Biochemist: What are the two sequences?

Structural biologist: The target is ribosome-binding factor A from Schleiferiaceae: MKANRVARVESFLQEEFGSLFQKIGKNTFPGVLISVTAVKITPDLSIARIYLSVFPYEKHKDVKLYLDENYVAIKQEAAKLVGKHLRIMPDLHFLIDEAFEKEAEIDKLLKEGGENPIK

The starting design is an 84-residue minibinder: SAKEKRRRLLLLMKKAVRAAARYRREPRNAKFYERHVEAARELARFALEMYPDDREIRRVAERIINGNPDPLDAEELVSLLLAQ

Predicted complex (target, then binder):
Amino acid sequence: MKANRVARVESFLQEEFGSLFQKIGKNTFPGVLISVTAVKITPDLSIARIYLSVFPYEKHKDVKLYLDENYVAIKQEAAKLVGKHLRIMPDLHFLIDEAFEKEAEIDKLLKEGGENPIK
Amino acid sequence: SAKEKRRRLLLLMKKAVRAAARYRREPRNAKFYERHVEAARELARFALEMYPDDREIRRVAERIINGNPDPLDAEELVSLLLAQ
């Protein structure tokens, strides 16, 4: 029962935050695509981790800084979107999803290292 | 050799990143959870072997070994290792 509720809340939050970050990208970071790749919420619904992909990746620090500096405003906007499903807005933790970039860098290093193992 | 250890480290890093990403996207999947934890801990133990004097690597690796690592823990460890 609680696992089912958590999964439904996570899916709902991913959809709503997807819309929110699309607006933030368009309005504050023209030319930057901000996507929600995952949402993980604690079972007591007190903390939501929002994983964001930023393209181009070089903008990720600027995006993270903006989110940190505008946290209260962003949480207030998020609360308007999620009030249908949550009585108390969770604390939001915005996290940059770097999995794609990390895997690509590792693959490059494996290719360089494998082709030149002794040098 | 040093090159063989570096290659193994890179393979363990790739495994950990992929497993963490799959688990993050399907957090109810018990097999993905188990694979994520296993991959993260294997990487963490090898990282401690390779970098015994690095305080940041030790901090993250010990958290992974001694607990239930979040996908972020694996990503943080990989970032620290890529900086080496």

Biochemist: Where do they meet?

Structural biologist: The binder's first and fourth helices lie against a target helix bearing hydrophobic Ile106, Leu109 and Leu110 and acidic Glu103 and Asp107. They also reach target strands carrying Ala38, Lys40, Arg49 and Tyr51, near Asp97 in a loop. All structures and binding outcomes here are computed, not measured.

Biochemist: What comes of changing binder lysine 3 to arginine, arginine 18 to tyrosine and leucine 82 to valine?

Structural biologist: That variant is a poorer predicted binder. Positions 3 and 82 still touch the target's Pro117 and Glu105, but Tyr18 only grazes Glu103, where arginine formed a salt bridge. That loss may contribute. The starting design remains our template, the best so far.

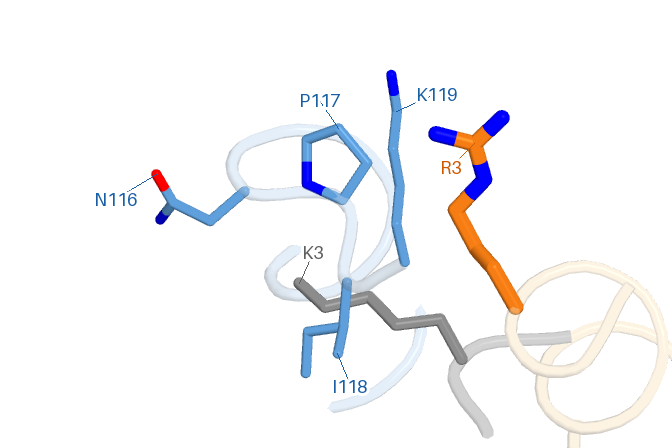
Lysine 3 to arginine near target Pro117, with the old side chain gray, the new orange and target residues blue. Each close-up shows one of several predicted models, with close polar atoms joined by dashes; the text counts only contacts that most of the models share.

Biochemist: And valine 78 to alanine, in the fourth helix?

Structural biologist: Predicted binding is about the same, so the template stays. Alanine no longer reaches target Lys102, while binder Glu75 gains backbone hydrogen bonds to target Glu98 and Ala99, perhaps compensating.

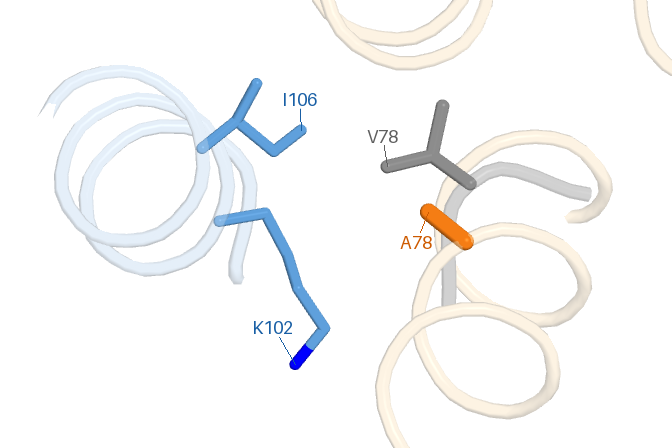
Valine 78 to alanine beside target Lys102 and Ile106.

Biochemist: Arginine 6 to tryptophan with arginine 24 to valine?

Structural biologist: The modelled interaction hardly changes, and neither is kept. In the first helix, Trp6 gains contact with the target's Asn116 and Ile118. Val24 still rests on target Ala38 and Tyr51 but gives up the salt bridge to Asp97. Gain and loss may cancel.

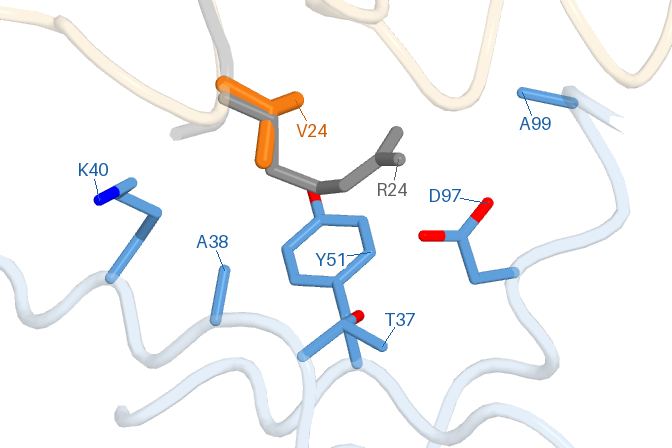
Arginine 24 to valine among target Ala38, Tyr51 and Asp97.

Biochemist: What about lysine 3 to alanine with proline 71 to aspartate?

Structural biologist: This is a better predicted binder and becomes the template. Ala3 lets go of target Pro117, and position 71, in the fourth helix, makes no lasting contact either way. Binder Glu75 no longer sits near the like-charged target Asp97, but the substituted residues' own contacts don't explain the gain.

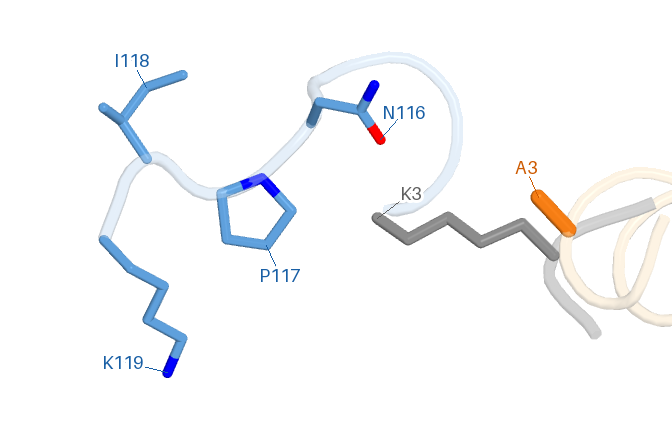
Lysine 3 to alanine near target Pro117 and Ile118.

Biochemist: Lysine 14 to alanine, valine 17 to alanine and arginine 28 to isoleucine?

Structural biologist: It is predicted to bind more weakly. Lys14 loses its salt bridge to target Asp107, and Val17 its packing against Ala99, Lys102 and Glu103. In the loop after the first helix, isoleucine cannot replace Arg28's bridge to target Glu10. Any of these could matter.

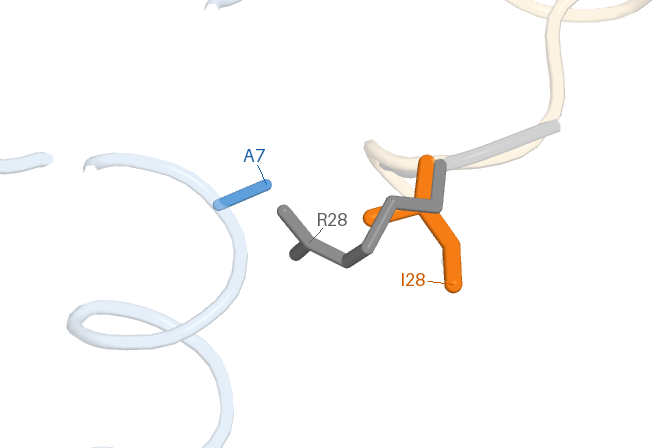
Arginine 28 to isoleucine by target Ala7, with the old binder overlaid on the new pose.

Biochemist: Methionine 13 to proline, tyrosine 23 to glutamate and arginine 25 to glutamate?

Structural biologist: The modelled interaction gets much weaker, with no reliable placement of the binder. These first-helix residues had contacted the target's Ile106, Lys40 and Asp97, respectively. Proline could disrupt the helix and Glu25 could repel Asp97, but the effects can't be separated.

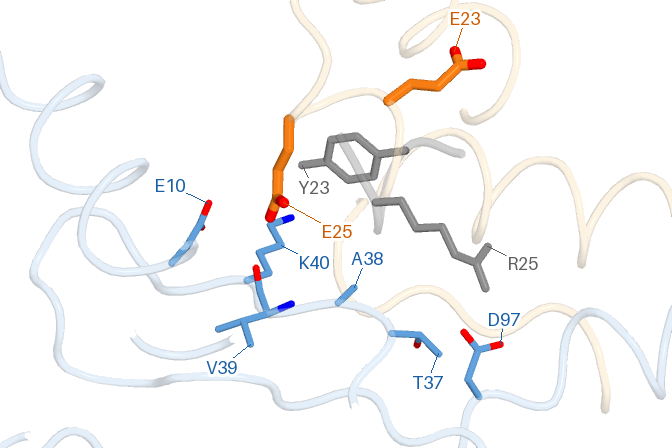
Tyrosine 23 and arginine 25 to glutamate, overlaid on the template's pose near target Lys40 and Asp97.

Biochemist: Arginine 28 to tyrosine alone?

Structural biologist: Predicted binding holds level, and the template is unchanged. Tyrosine keeps the contact with target Ala7 without the bridge to Glu10, so that charge pair seems dispensable here.

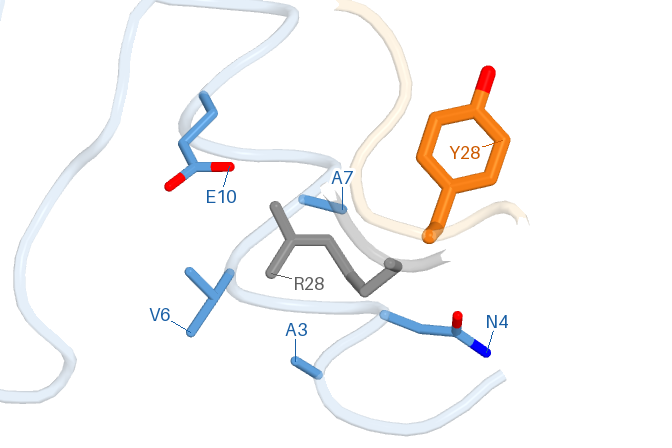
Arginine 28 to tyrosine near target Ala7 and Glu10.

Biochemist: Arginine 24 to phenylalanine?

Structural biologist: That is a poorer predicted binder. The ring touches target Tyr51 but loses Ala38 and the Asp97 bridge. The earlier valine variant kept Ala38, so fit may matter as well as charge.

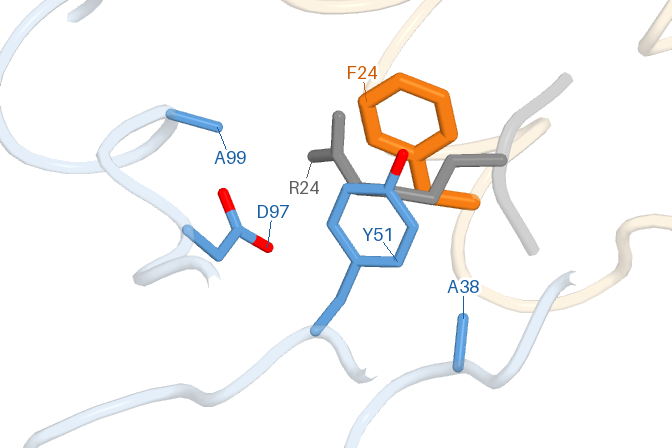
Arginine 24 to phenylalanine near target Ala38, Tyr51 and Asp97.

Biochemist: And its neighbor, tyrosine 23 to lysine?

Structural biologist: It is predicted to bind far more weakly, and no dependable pose emerges. Tyrosine lay against target Lys40 and hydrogen-bonded to it. Lysine probably suffers both from lacking the ring and from facing another positive charge.

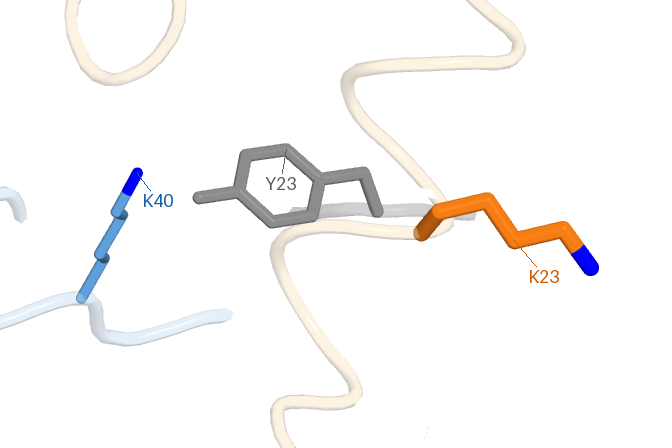
Tyrosine 23 to lysine, overlaid on the template's pose beside target Lys40.

Biochemist: Leucine 72 to glutamine, in the fourth helix?

Structural biologist: The modelled interaction gets stronger, giving a new template. Leucine had no stable contact in the previous one, whereas glutamine hydrogen-bonds to target Arg49. Binder Asp70 also gains salt bridges to target Lys40 and Arg49, and Asp71 to Lys40. A polar neighbor apparently helps these acids engage the basic patch.

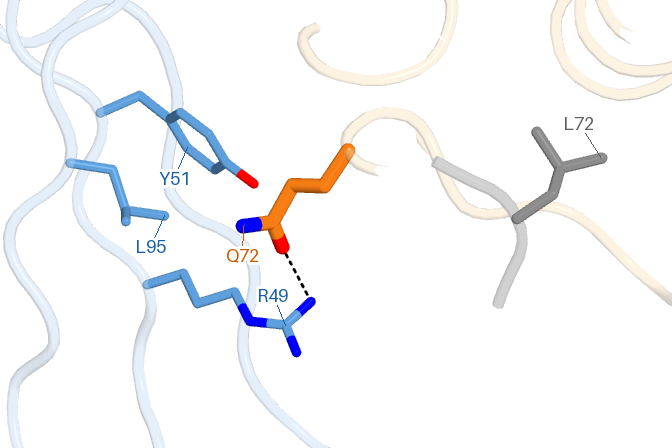
Leucine 72 to glutamine near target Arg49 and Tyr51, with the old binder overlaid on the new pose.

Biochemist: Serine 79 to threonine?

Structural biologist: Predicted binding barely moves, so serine stays. Both only brush target Lys102 from the fourth helix, and the extra methyl adds no contact.

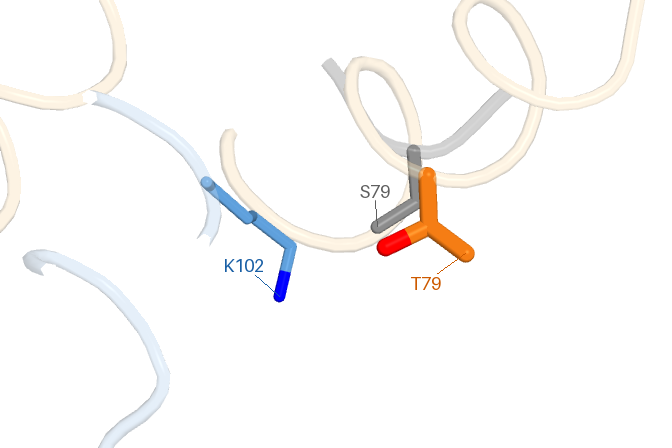
Serine 79 to threonine beside target Lys102.

Biochemist: How does arginine 24 to phenylalanine fare on this template?

Structural biologist: It is a much poorer predicted binder. The ring meets target Tyr51 and Asp97, but again loses Ala38 and the salt bridge. The binder's Asp70 also parts from target Lys40, and Gln72 from Arg49, suggesting that the disturbance spreads.

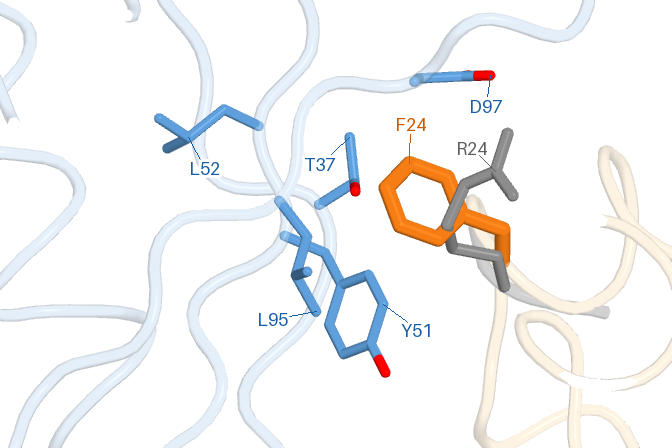
Arginine 24 to phenylalanine near target Tyr51 and Asp97, with the old binder overlaid on the new pose.

Biochemist: Leucine 10 to arginine with arginine 28 to lysine?

Structural biologist: The modelled interaction gets far weaker. Leu10, in the first helix, nestled against the target's Ile106, Leu109 and Leu110. Arginine loses Ile106 and puts a charge on that hydrophobic patch, despite a hydrogen bond to Leu109's backbone. Lys28 loses the bridge to target Glu10, but so did tyrosine at no apparent cost, making position 10 the likelier cause.

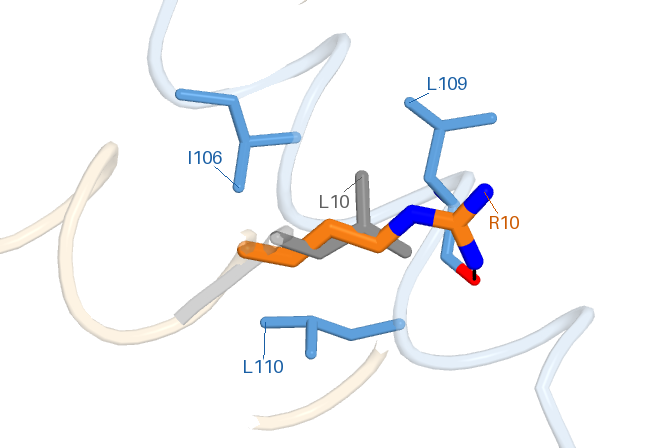
Leucine 10 to arginine against target Ile106, Leu109 and Leu110.

Biochemist: Suppose methionine 13, arginine 25 and glutamate 75 all become tyrosine?

Structural biologist: That variant is predicted to bind much more weakly, and its position is uncertain. It replaces Met13's contact with target Ile106 and Arg25's bridge to Asp97, while Glu75 only skimmed Ala99 and Lys102. Three rings may crowd the interface, but none is tested alone.

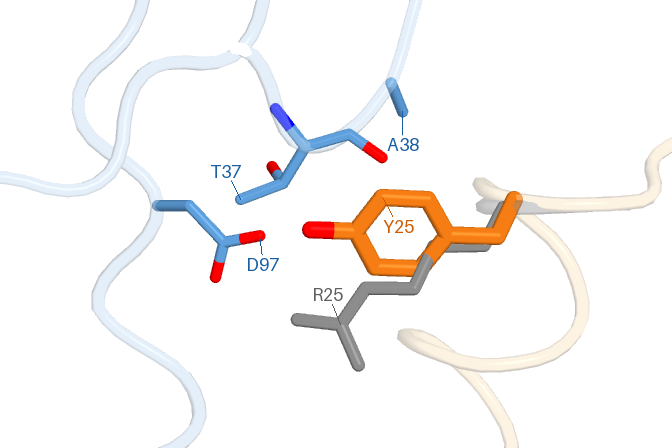
Arginine 25 to tyrosine, overlaid on the template's pose near target Asp97.

Biochemist: Isoleucine 57 to leucine, with glutamine 72 back to leucine?

Structural biologist: The modelled interaction gets weaker. Position 57, in the third helix, has no steady target contact either way. Leu72 cannot hydrogen-bond to target Arg49, and binder Asp70 loses its bridge to Lys40, consistent with glutamine's earlier benefit.

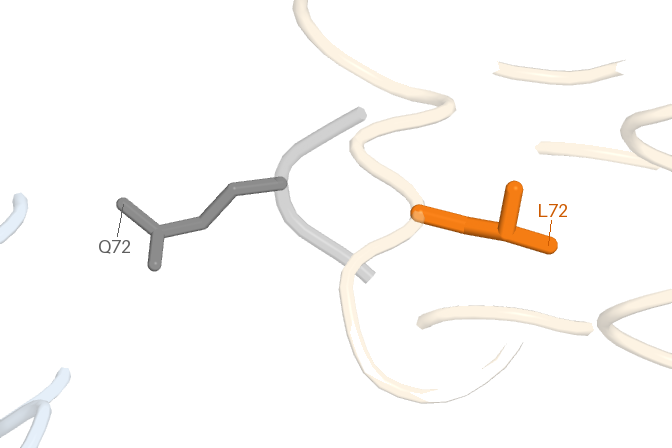
Glutamine 72 to leucine, with the old binder overlaid on the new pose and no target residue close enough to draw.

Biochemist: Tyrosine 23 to tryptophan, arginine 24 to phenylalanine and glutamate 75 to methionine?

Structural biologist: This is predicted to bind more tightly and becomes the template. Trp23 presses against target Lys40, which tyrosine by now only grazed. Phe24 covers Ala38, Tyr51 and Asp97, and Met75 lies along Glu98, Ala99 and Lys102. Binder Asp71 gains a bridge to target Arg49 as Gln72 releases it. Phenylalanine alone lowered predicted binding twice, so its partners probably accommodate it or outweigh its cost.

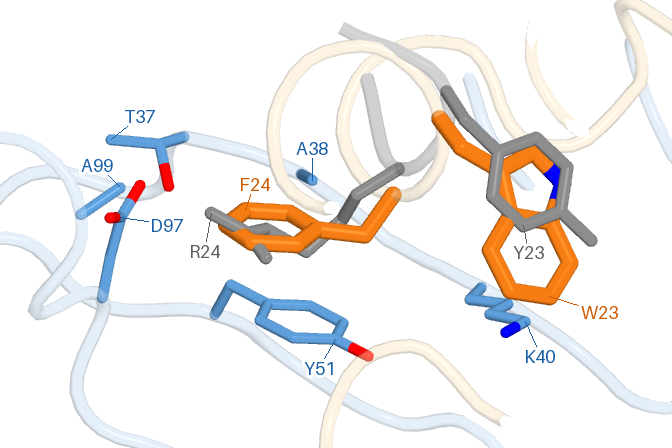
Tyrosine 23 to tryptophan and arginine 24 to phenylalanine by target Ala38, Lys40, Tyr51 and Asp97.

Biochemist: Arginine 6 to glutamine?

Structural biologist: Predicted binding is essentially unchanged, and arginine stays. Glutamine drops the contacts with target Asn116 and Ile118, so those seem to contribute little.

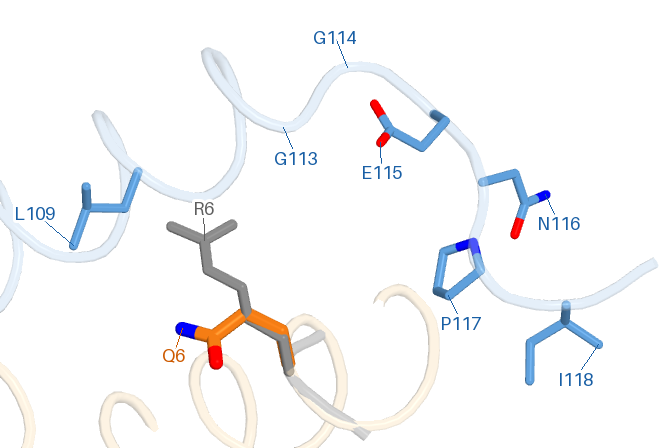
Arginine 6 to glutamine near target Asn116 and Ile118.

Biochemist: Arginine 7 to tyrosine, aspartate 71 to glutamate and leucine 82 to phenylalanine?

Structural biologist: It is a far poorer predicted binder. The pose shifts, with Tyr7 reaching beyond target Leu110 to Asn116 and Pro117, and Phe82 beyond Glu105 to Lys102, Ile106 and Leu109. Glu71, however, loses aspartate's bridges to target Lys40 and Arg49 and its hydrogen bond to Tyr51, ending up near the like-charged Asp97. The added packing seemingly fails to offset that.

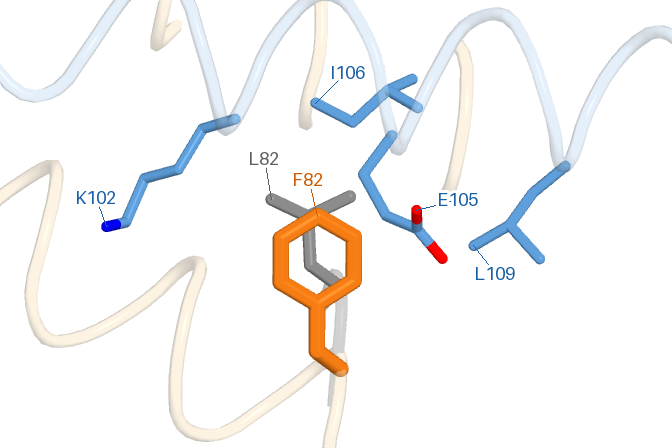
Leucine 82 to phenylalanine against target Lys102, Glu105, Ile106 and Leu109.

Biochemist: Which design comes out best overall?

Structural biologist: The template carrying Ala3, Trp23, Phe24, Asp71, Gln72 and Met75. It is predicted to bind far more tightly than the start, with a confidently modelled interface: SAAEKRRRLLLLMKKAVRAAARWFREPRNAKFYERHVEAARELARFALEMYPDDREIRRVAERIINGNPDDQDAMELVSLLLAQ

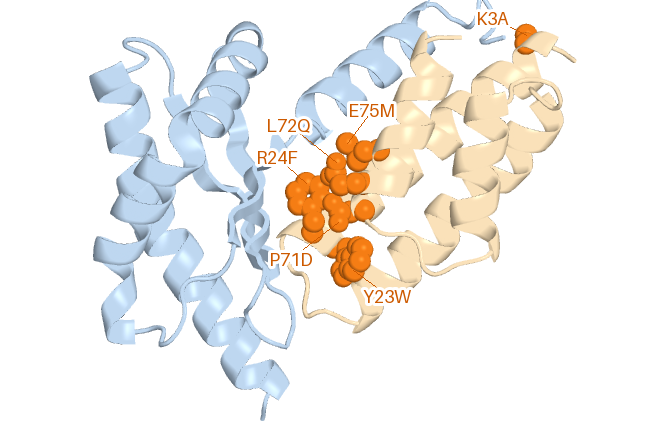
The final complex, with the target pale blue, the binder pale orange and side chains differing from the start as orange spheres.

Biochemist: So what does this target want from a binder?

Structural biologist: The predictions favor hydrophobic side chains, such as the binder's Leu10, Leu11 and Met13, on the target's Ile106, Leu109 and Leu110 patch, with Val17 alongside. They favor positive residues at binder positions 14 and 25 for target Asp107 and Asp97, though that evidence comes from combined substitutions. Target Lys40 and Arg49 suit an aromatic residue at binder position 23 and aspartates at 70 and 71, with polar glutamine at 72. Phe24 is favored only in the company of Trp23 and Met75.

Binder positions 6, 78 and 79 tolerate the changes tried, and 28 accepts tyrosine. The predictions argue against lysine at 23 and, less directly, against a charge at 10, proline within the first helix, and extra bulk that comes at the expense of the salt bridges to the target's strands.